Our starting design is an antibody Fv that sits against the last helix of its target, PTS sugar transporter subunit IIB from Clostridia.

Here is the target: MAKRYTILCACGSSIATSTMVAAKLNDLLQKNNIEATIKKTTYGELDKEVKQLNPDLILSSTNLKEDFGVPCLNALPYLTGVGRAQLDQQILDILKELDK

And here is the starting design: VH: EVKLHQSGAELVNPGASVKISCKAPGYDFKWLGMEWVKQRPGHGLEWIGEIRPHRGKINYNEKFKDKATFTADTSSNTAYMQLSSLTSDDSAVYYCAKASFAYWGQGTTVTVSS VL: DIELTQSPSSMYASLGERVTITCKASQDIKNYLNWFQQKPGKSPKTLIYHSDSLNDGVPSRFSGSGSGQDYSLIISSLEFEDMGIYYCLQYYKNVSTFGGGTKLELK

Co-folded model of the target and the binder:
């Protein structure tokens, strides 16, 4: 029972960090044969993109204070390399719950 | 390295109730599952159930459905498990774990006096 | 419910030996299987998540493999510090199940 997900990767004013986050996310998804559309965006566009795309998950390079009604994780571990395995497990935990 | 902090050991009488707390640091508390696990002395690990605070979704192992009650307080990032009608069979170490067991608490020993 | 049969229940092994512990699920669990190590008096420690991914800080001598119903934990060269009890856990769907455990003792 395969489900395709829509996942947003958000960063500040530059897409450089969201590109690195998206690359690490893609590695996790490919390794686990998980189908997803990954879209990169900025915090300034995030409210618009959430309404337009209705994503399953948001990965942000910082803690978001606004509640978008969608699971949000801090993706800093993909940038720093510290805690990367735990972030993987958090992502898989959320995706598993959505696929029930 | 994220660590979950559980409340301290409990020595309780048969028939009483006990409430164990599990505090998780982090912005992501309400989105991730919190798991509860039982381990009797000399026994293996036994899954009690999980709670997902944002949706209020709770899944109990059928064996523990009438024994354990889960709650959570998202403002304090704390999950709770209450054990009711305690018997000697409830004497065990109880663990919390978060995000499909990515993180573990230190354990809370409950001893029901005989 | 998904049953998880872990083998062996206990074993002795020598330093430097390759050790394999297995878990068999009663149905396809889609790689939703973790491996844990537990030392006496301590919380379980996650070694492998999602079948074959090595957790942070875990020595590279540990590895996981498998898919579908059949999963293995492998220690390529046993060290003294590897003594303890090993558990698998399936967490597919909304009910999780631990394996019965494997007590690993050094000869």

Every structure is predicted, and every binding outcome is computed from those structures rather than measured. Numbering runs sequentially along each chain, not by an antibody scheme.

In the middle of the interface, heavy-chain L32, G33 and S100 gather around target D93. Nearby, the basic residues of CDR-H2 face target E97. On one flank, heavy-chain Y27 and W31 lie against the stretch from target N63 to C72. On the other, the light chain covers target A85 to Q89 and reaches K31 and N32 on a neighbouring helix. Each trial mutates the best design so far, which we call the reference.

## Trial 1

We begin with light-chain Y49F and D56E. The framework tyrosine rests on target A85, D88 and Q89 and hydrogen-bonds to D88. The CDR-L2 aspartate bonds to the backbone of target R84 and A85.

The predicted effect is positive, and both mutations enter the reference. Lacking a hydroxyl, F49 gives up the D88 bond and lies against target A85, Q86 and Q89, while E56 reaches the backbone of target G83. A plain ring may suit this helix surface, though this trial cannot divide the credit.

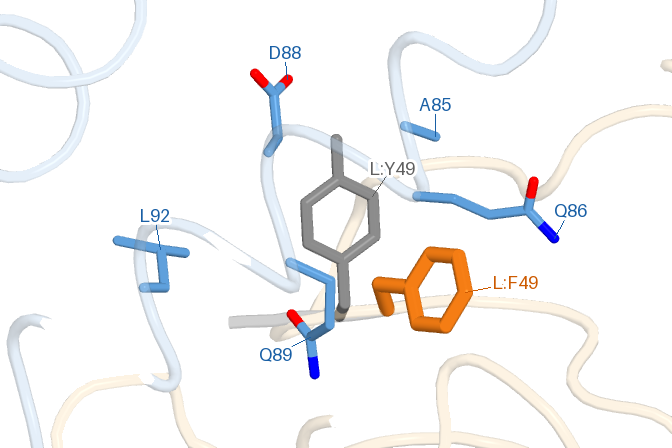
Light-chain Y49F near target A85, Q86, D88 and Q89, with the old side chain gray, the new one orange and target residues blue. In every panel, a dashed line is a polar contact in that particular model; some don't hold up in repeat predictions, and the text doesn't count them.

## Trial 2

Next come light-chain F49Y and K93G. The phenylalanine covers target A85, Q86 and Q89, and the CDR-L3 lysine bonds through its backbone to target K96.

This pair underperforms in silico. The tyrosine recovers its bond to target D88, but the glycine only grazes target K96 and K100. Either mutation could be responsible.

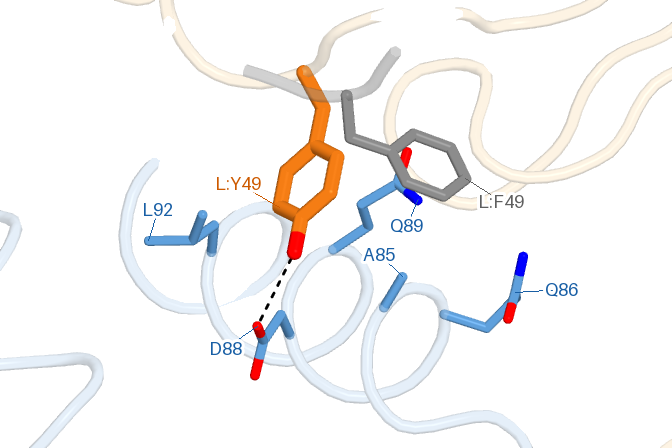
Light-chain F49Y beside target A85, Q86, D88 and Q89.

## Trial 3

Now heavy-chain A99R joins light-chain F49Y, E56D and N94D. In that order, the old residues contact target Q90, the patch around A85, the G83 backbone and K100.

The predicted effect is strongly negative, and the antibody can no longer be placed reliably. Arginine may be too large for the alanine's place in CDR-H3, but we have no contacts to check that against.

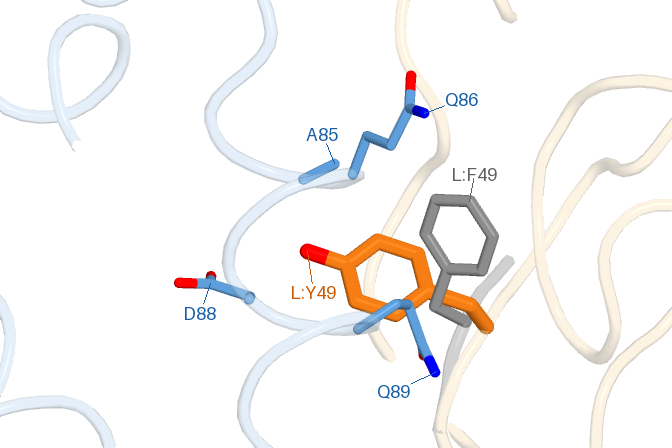
Light-chain F49Y with target A85, Q86, D88 and Q89.

## Trial 4

Light-chain S53Y replaces a small CDR-L2 residue that hydrogen-bonds to target K31.

It underperforms in silico by a wide margin. Locally the tyrosine looks attractive, lying against target L28, K31 and D88 and bonding to N32. Across the interface, however, heavy-chain Y27, L32 and A99 lose contacts. The larger ring probably shifts how the whole antibody sits.

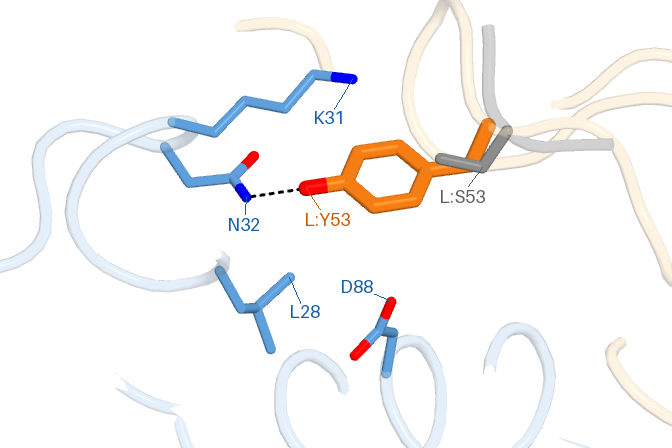
Light-chain S53Y among target L28, K31, N32 and D88.

## Trial 5

Light-chain E56D shortens the acid that bonds to the backbone of target G83.

The predicted effect is neutral, so E56 stays. Aspartate makes the same bond, suggesting that either acid serves. Since this variant is simply the start plus light-chain Y49F, it also points to the phenylalanine as the source of our first gain.

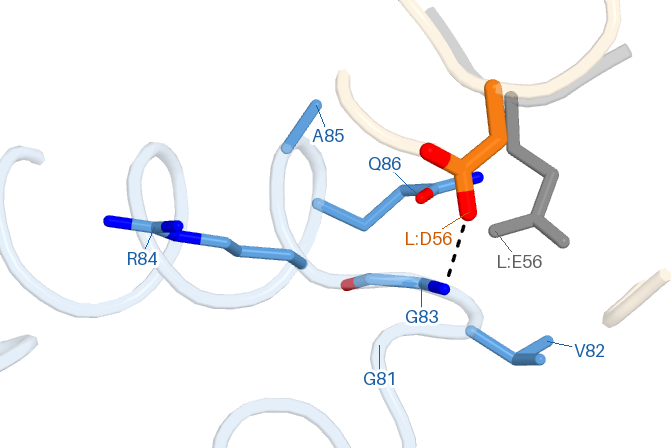
Light-chain E56D alongside target G81 through Q86.

## Trial 6

Here we pair heavy-chain Y103S with light-chain Y92P. The CDR-H3 tyrosine leans on target Q86 and Q90 and hydrogen-bonds to Q90, whereas the CDR-L3 tyrosine just brushes target K96.

In silico, the variant underperforms badly. Serine makes no lasting contact, proline remains marginal, and heavy-chain Y27 lets go of target N63 and L64. Losing the ring at 103 is a plausible cause, although proline could also distort its own loop.

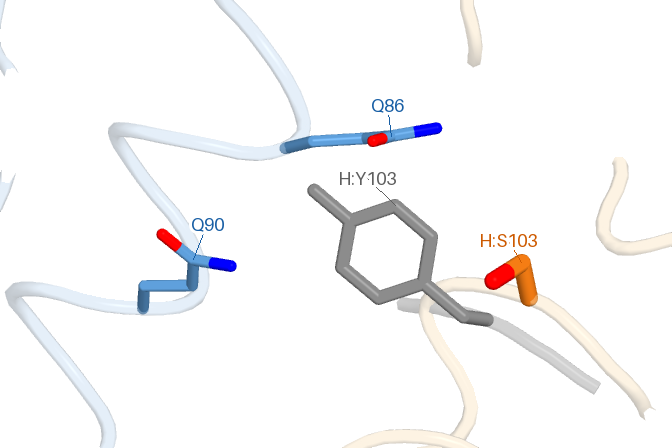
Heavy-chain Y103S opposite target Q86 and Q90.

## Trial 7

Consider heavy-chain Y27A and S100T. The CDR-H1 tyrosine spreads over target N63, L64 and C72 to N74, while the CDR-H3 serine bonds to target Q89 and D93.

We get a large negative predicted effect. Alanine falls out of contact, and threonine keeps the hydrogen bonds but no longer nestles against Q89. The cost might come from so small a residue at 27, from branching at 100, or from both.

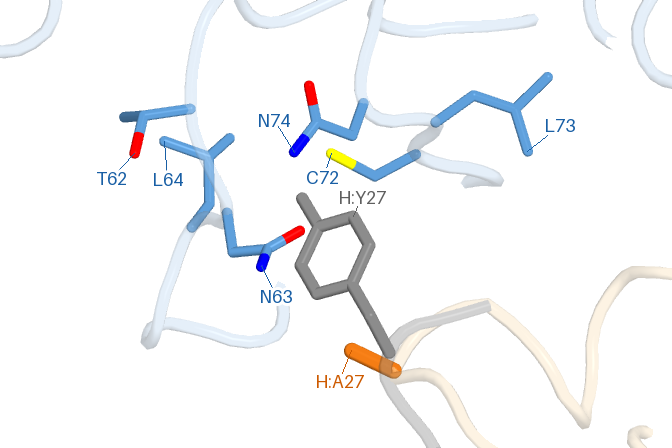
Heavy-chain Y27A near target N63, L64, C72, L73 and N74.

## Trial 8

Heavy-chain K57R changes a CDR-H2 lysine that, in the reference, hardly reaches target E97 and K100.

Arginine outperforms lysine in silico and is carried forward. It settles against target E97 and forms a salt bridge. Its longer reach and broad charged tip probably engage that acid well enough to outweigh the positive charge of nearby target K100.

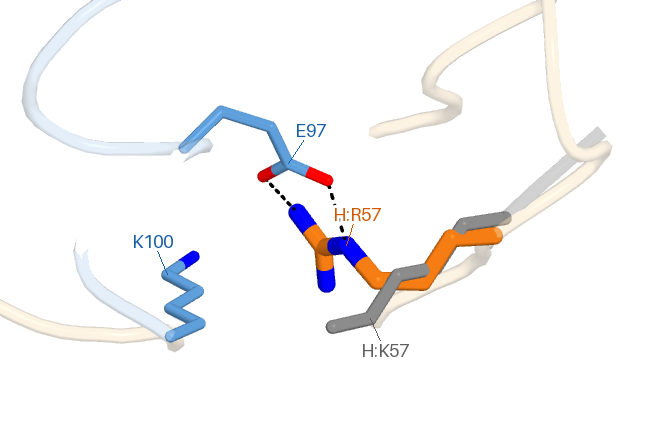
Heavy-chain K57R with target E97 and K100.

## Trial 9

Light-chain S53Y returns on the updated reference, where the serine only skims target K31.

The predicted effect is negative. Tyrosine again meets target L28 and K31 and bonds to N32, but heavy-chain L32 loses target L73, and heavy-chain S100 loses target Q89. Once more, a local gain seems to be paid for elsewhere.

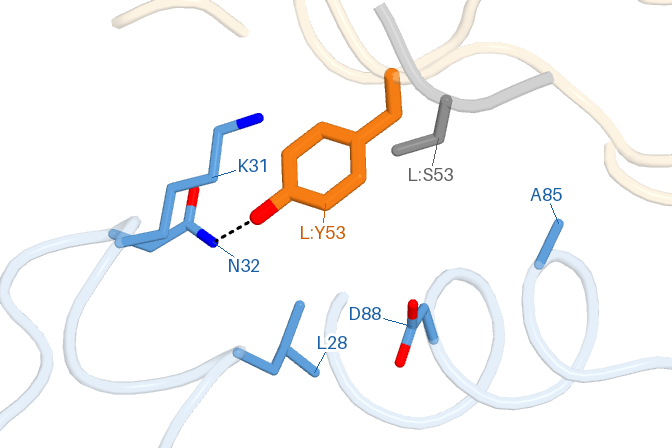
Light-chain S53Y facing target L28, K31 and N32.

## Trial 10

This trial combines heavy-chain Y27I with light-chain F49Y, S53Y and V95T. By now Y27 touches only target C72. F49 covers target A85, Q86 and Q89, S53 grazes target K31, and V95 in CDR-L3 has no stable contact.

The combination outperforms the reference in silico, and all four mutations are kept. Y49 bonds to target D88, and Y53 rests on target L28 and K31 while bonding to N32. Neither I27 nor T95 holds on to the target, so a ring at heavy-chain 27 appears dispensable here.

Notice that both incoming tyrosines have appeared in underperforming variants, and that the losses of trial 9 recur. The contacts do not explain this reversal, though an indirect effect on loop shape is possible.

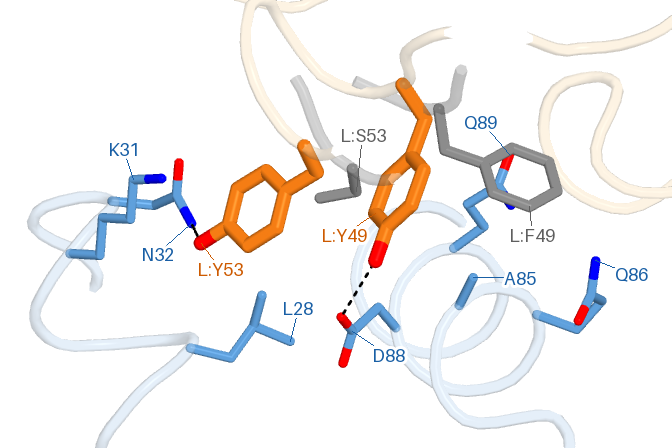
Light-chain F49Y and S53Y with target L28, K31, N32, A85, D88 and Q89.

## Trial 11

Light-chain Y91R alters a CDR-L3 residue whose backbone bonds to target K96.

It underperforms in silico. Arginine keeps that bond and adds a salt bridge to target D93, but it also presses a positive charge against K96. Repulsion, or the loss of the aromatic ring, may outweigh the new bridge.

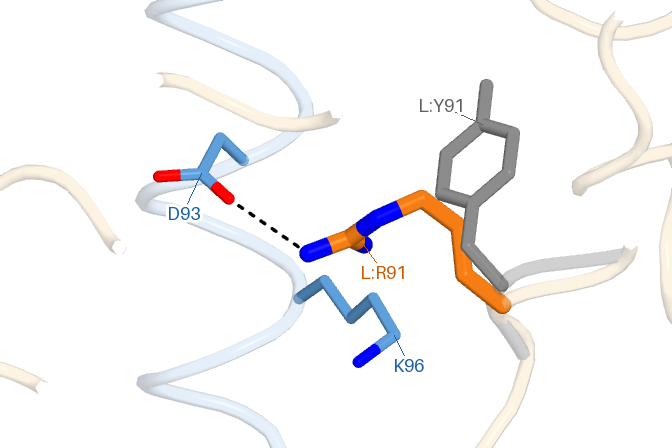
Light-chain Y91R next to target D93 and K96.

## Trial 12

Heavy-chain G33L arrives with light-chain H50Y, E56I and N94D. The glycine's backbone bonds to target D93, and the histidine contacts target N32 and L92. The glutamate bonds to the backbone of target G83 and R84, while the asparagine brushes target K100.

The predicted effect is sharply negative, with no dependable binding arrangement. Leucine may crowd the centre, and isoleucine cannot make the acid's hydrogen bonds, but we cannot single out a cause.

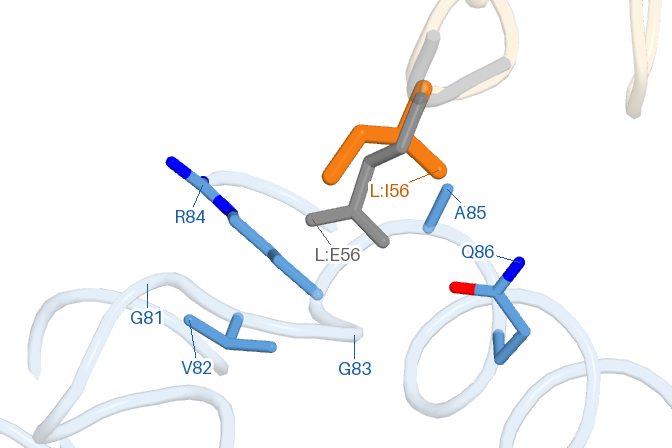
Light-chain E56I beside target G81 through Q86.

## Trial 13

Heavy-chain G33R and S100H replace two small residues that both hydrogen-bond to target D93.

This variant underperforms severely in silico, and its position on the target is uncertain. Although a positive charge near an aspartate sounds appealing, there is probably too little room for one or both larger side chains.

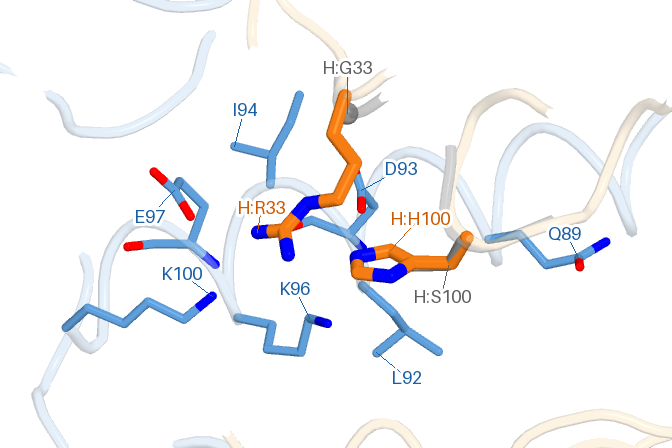
Heavy-chain G33R and S100H, laid onto the earlier design's pose, near target Q89, D93, K96 and E97.

## Trial 14

Now take heavy-chain L32Q and R57N with light-chain Y53K and N94D. The leucine sits on target Q90, D93 and I94, and the arginine pairs with target E97. The tyrosine engages target L28, K31 and N32, and the asparagine skims target K100.

Together they have a strongly negative predicted effect. Q32 stays against target Q90 and I94, adding a bond to the Q90 backbone, and D94 bridges to target K100. However, N57 and K53 nearly lose touch, and heavy-chain Y103 loses its bond to Q90. The lost E97 bridge and aromatic packing may matter more than the additions.

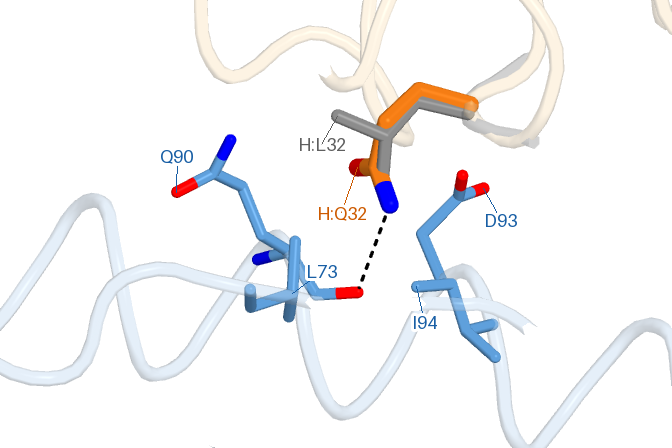
Heavy-chain L32Q among target L73, Q90, D93 and I94.

## Trial 15

Light-chain K93G and N94D both lie by target K100. The lysine bonds to it through the backbone, and the asparagine makes only glancing contact.

The variant ties in silico, leaving the reference in place. The backbone bond disappears, while aspartate forms a salt bridge with K100. A bridge to the target's last residue, probably mobile and exposed to water, may be worth little.

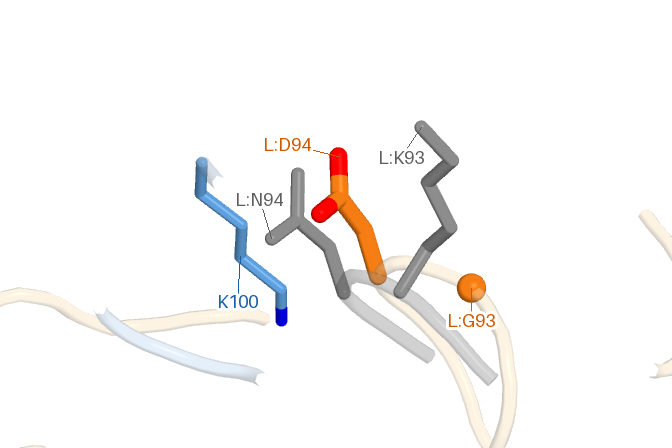
Light-chain K93G and N94D beside target K100.

## Trial 16

Light-chain K93G now comes alone, changing the residue whose backbone bonds to target K100.

The predicted effect is neutral, and the lysine stays. Glycine only brushes target K96 and K100, so that bond seems expendable. This suggests that N94D adds little in trial 15. It also hints that F49Y carries the cost in trial 2, although the background differs.

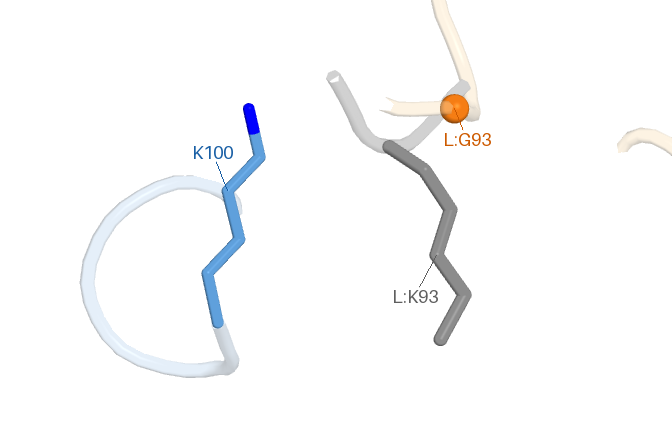
Light-chain K93G near target K100.

## What the target asks for

The best design is the one from trial 10, which far outperforms the start in silico. It carries heavy-chain Y27I and K57R and light-chain S53Y, D56E and V95T, with light-chain 49 back at tyrosine.

Here is its sequence: VH: EVKLHQSGAELVNPGASVKISCKAPGIDFKWLGMEWVKQRPGHGLEWIGEIRPHRGRINYNEKFKDKATFTADTSSNTAYMQLSSLTSDDSAVYYCAKASFAYWGQGTTVTVSS VL: DIELTQSPSSMYASLGERVTITCKASQDIKNYLNWFQQKPGKSPKTLIYHSDYLNEGVPSRFSGSGSGQDYSLIISSLEFEDMGIYYCLQYYKNTSTFGGGTKLELK

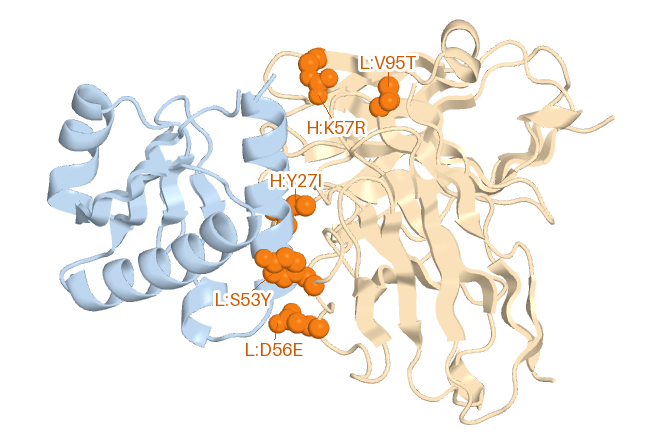
The whole final complex, with the target pale blue, the binder pale orange and side chains that differ from the start as orange spheres.

The predictions favor a compact centre, with small heavy-chain G33, A99 and S100 against target Q90 and D93. Around them, hydrophobic and aromatic heavy-chain W31, L32 and Y103 supply packing, although none of these positions is tested alone. The clearest single gain is arginine at heavy-chain 57, which joins heavy-chain R52 at target E97.

On the light chain, they favor either acid at 56 for the target backbone near G83, and an aromatic ring at 49 over target A85 and Q89. Tyrosine at light-chain 53 reaches target L28, K31 and N32, but it underperforms alone and is supported only in combination.

They discourage bulky residues in the centre, combinations that strip away heavy-chain Y103 or R57, and arginine at light-chain 91 beside target K96. Extra bonds to target K100 appear to offer little predicted binding strength.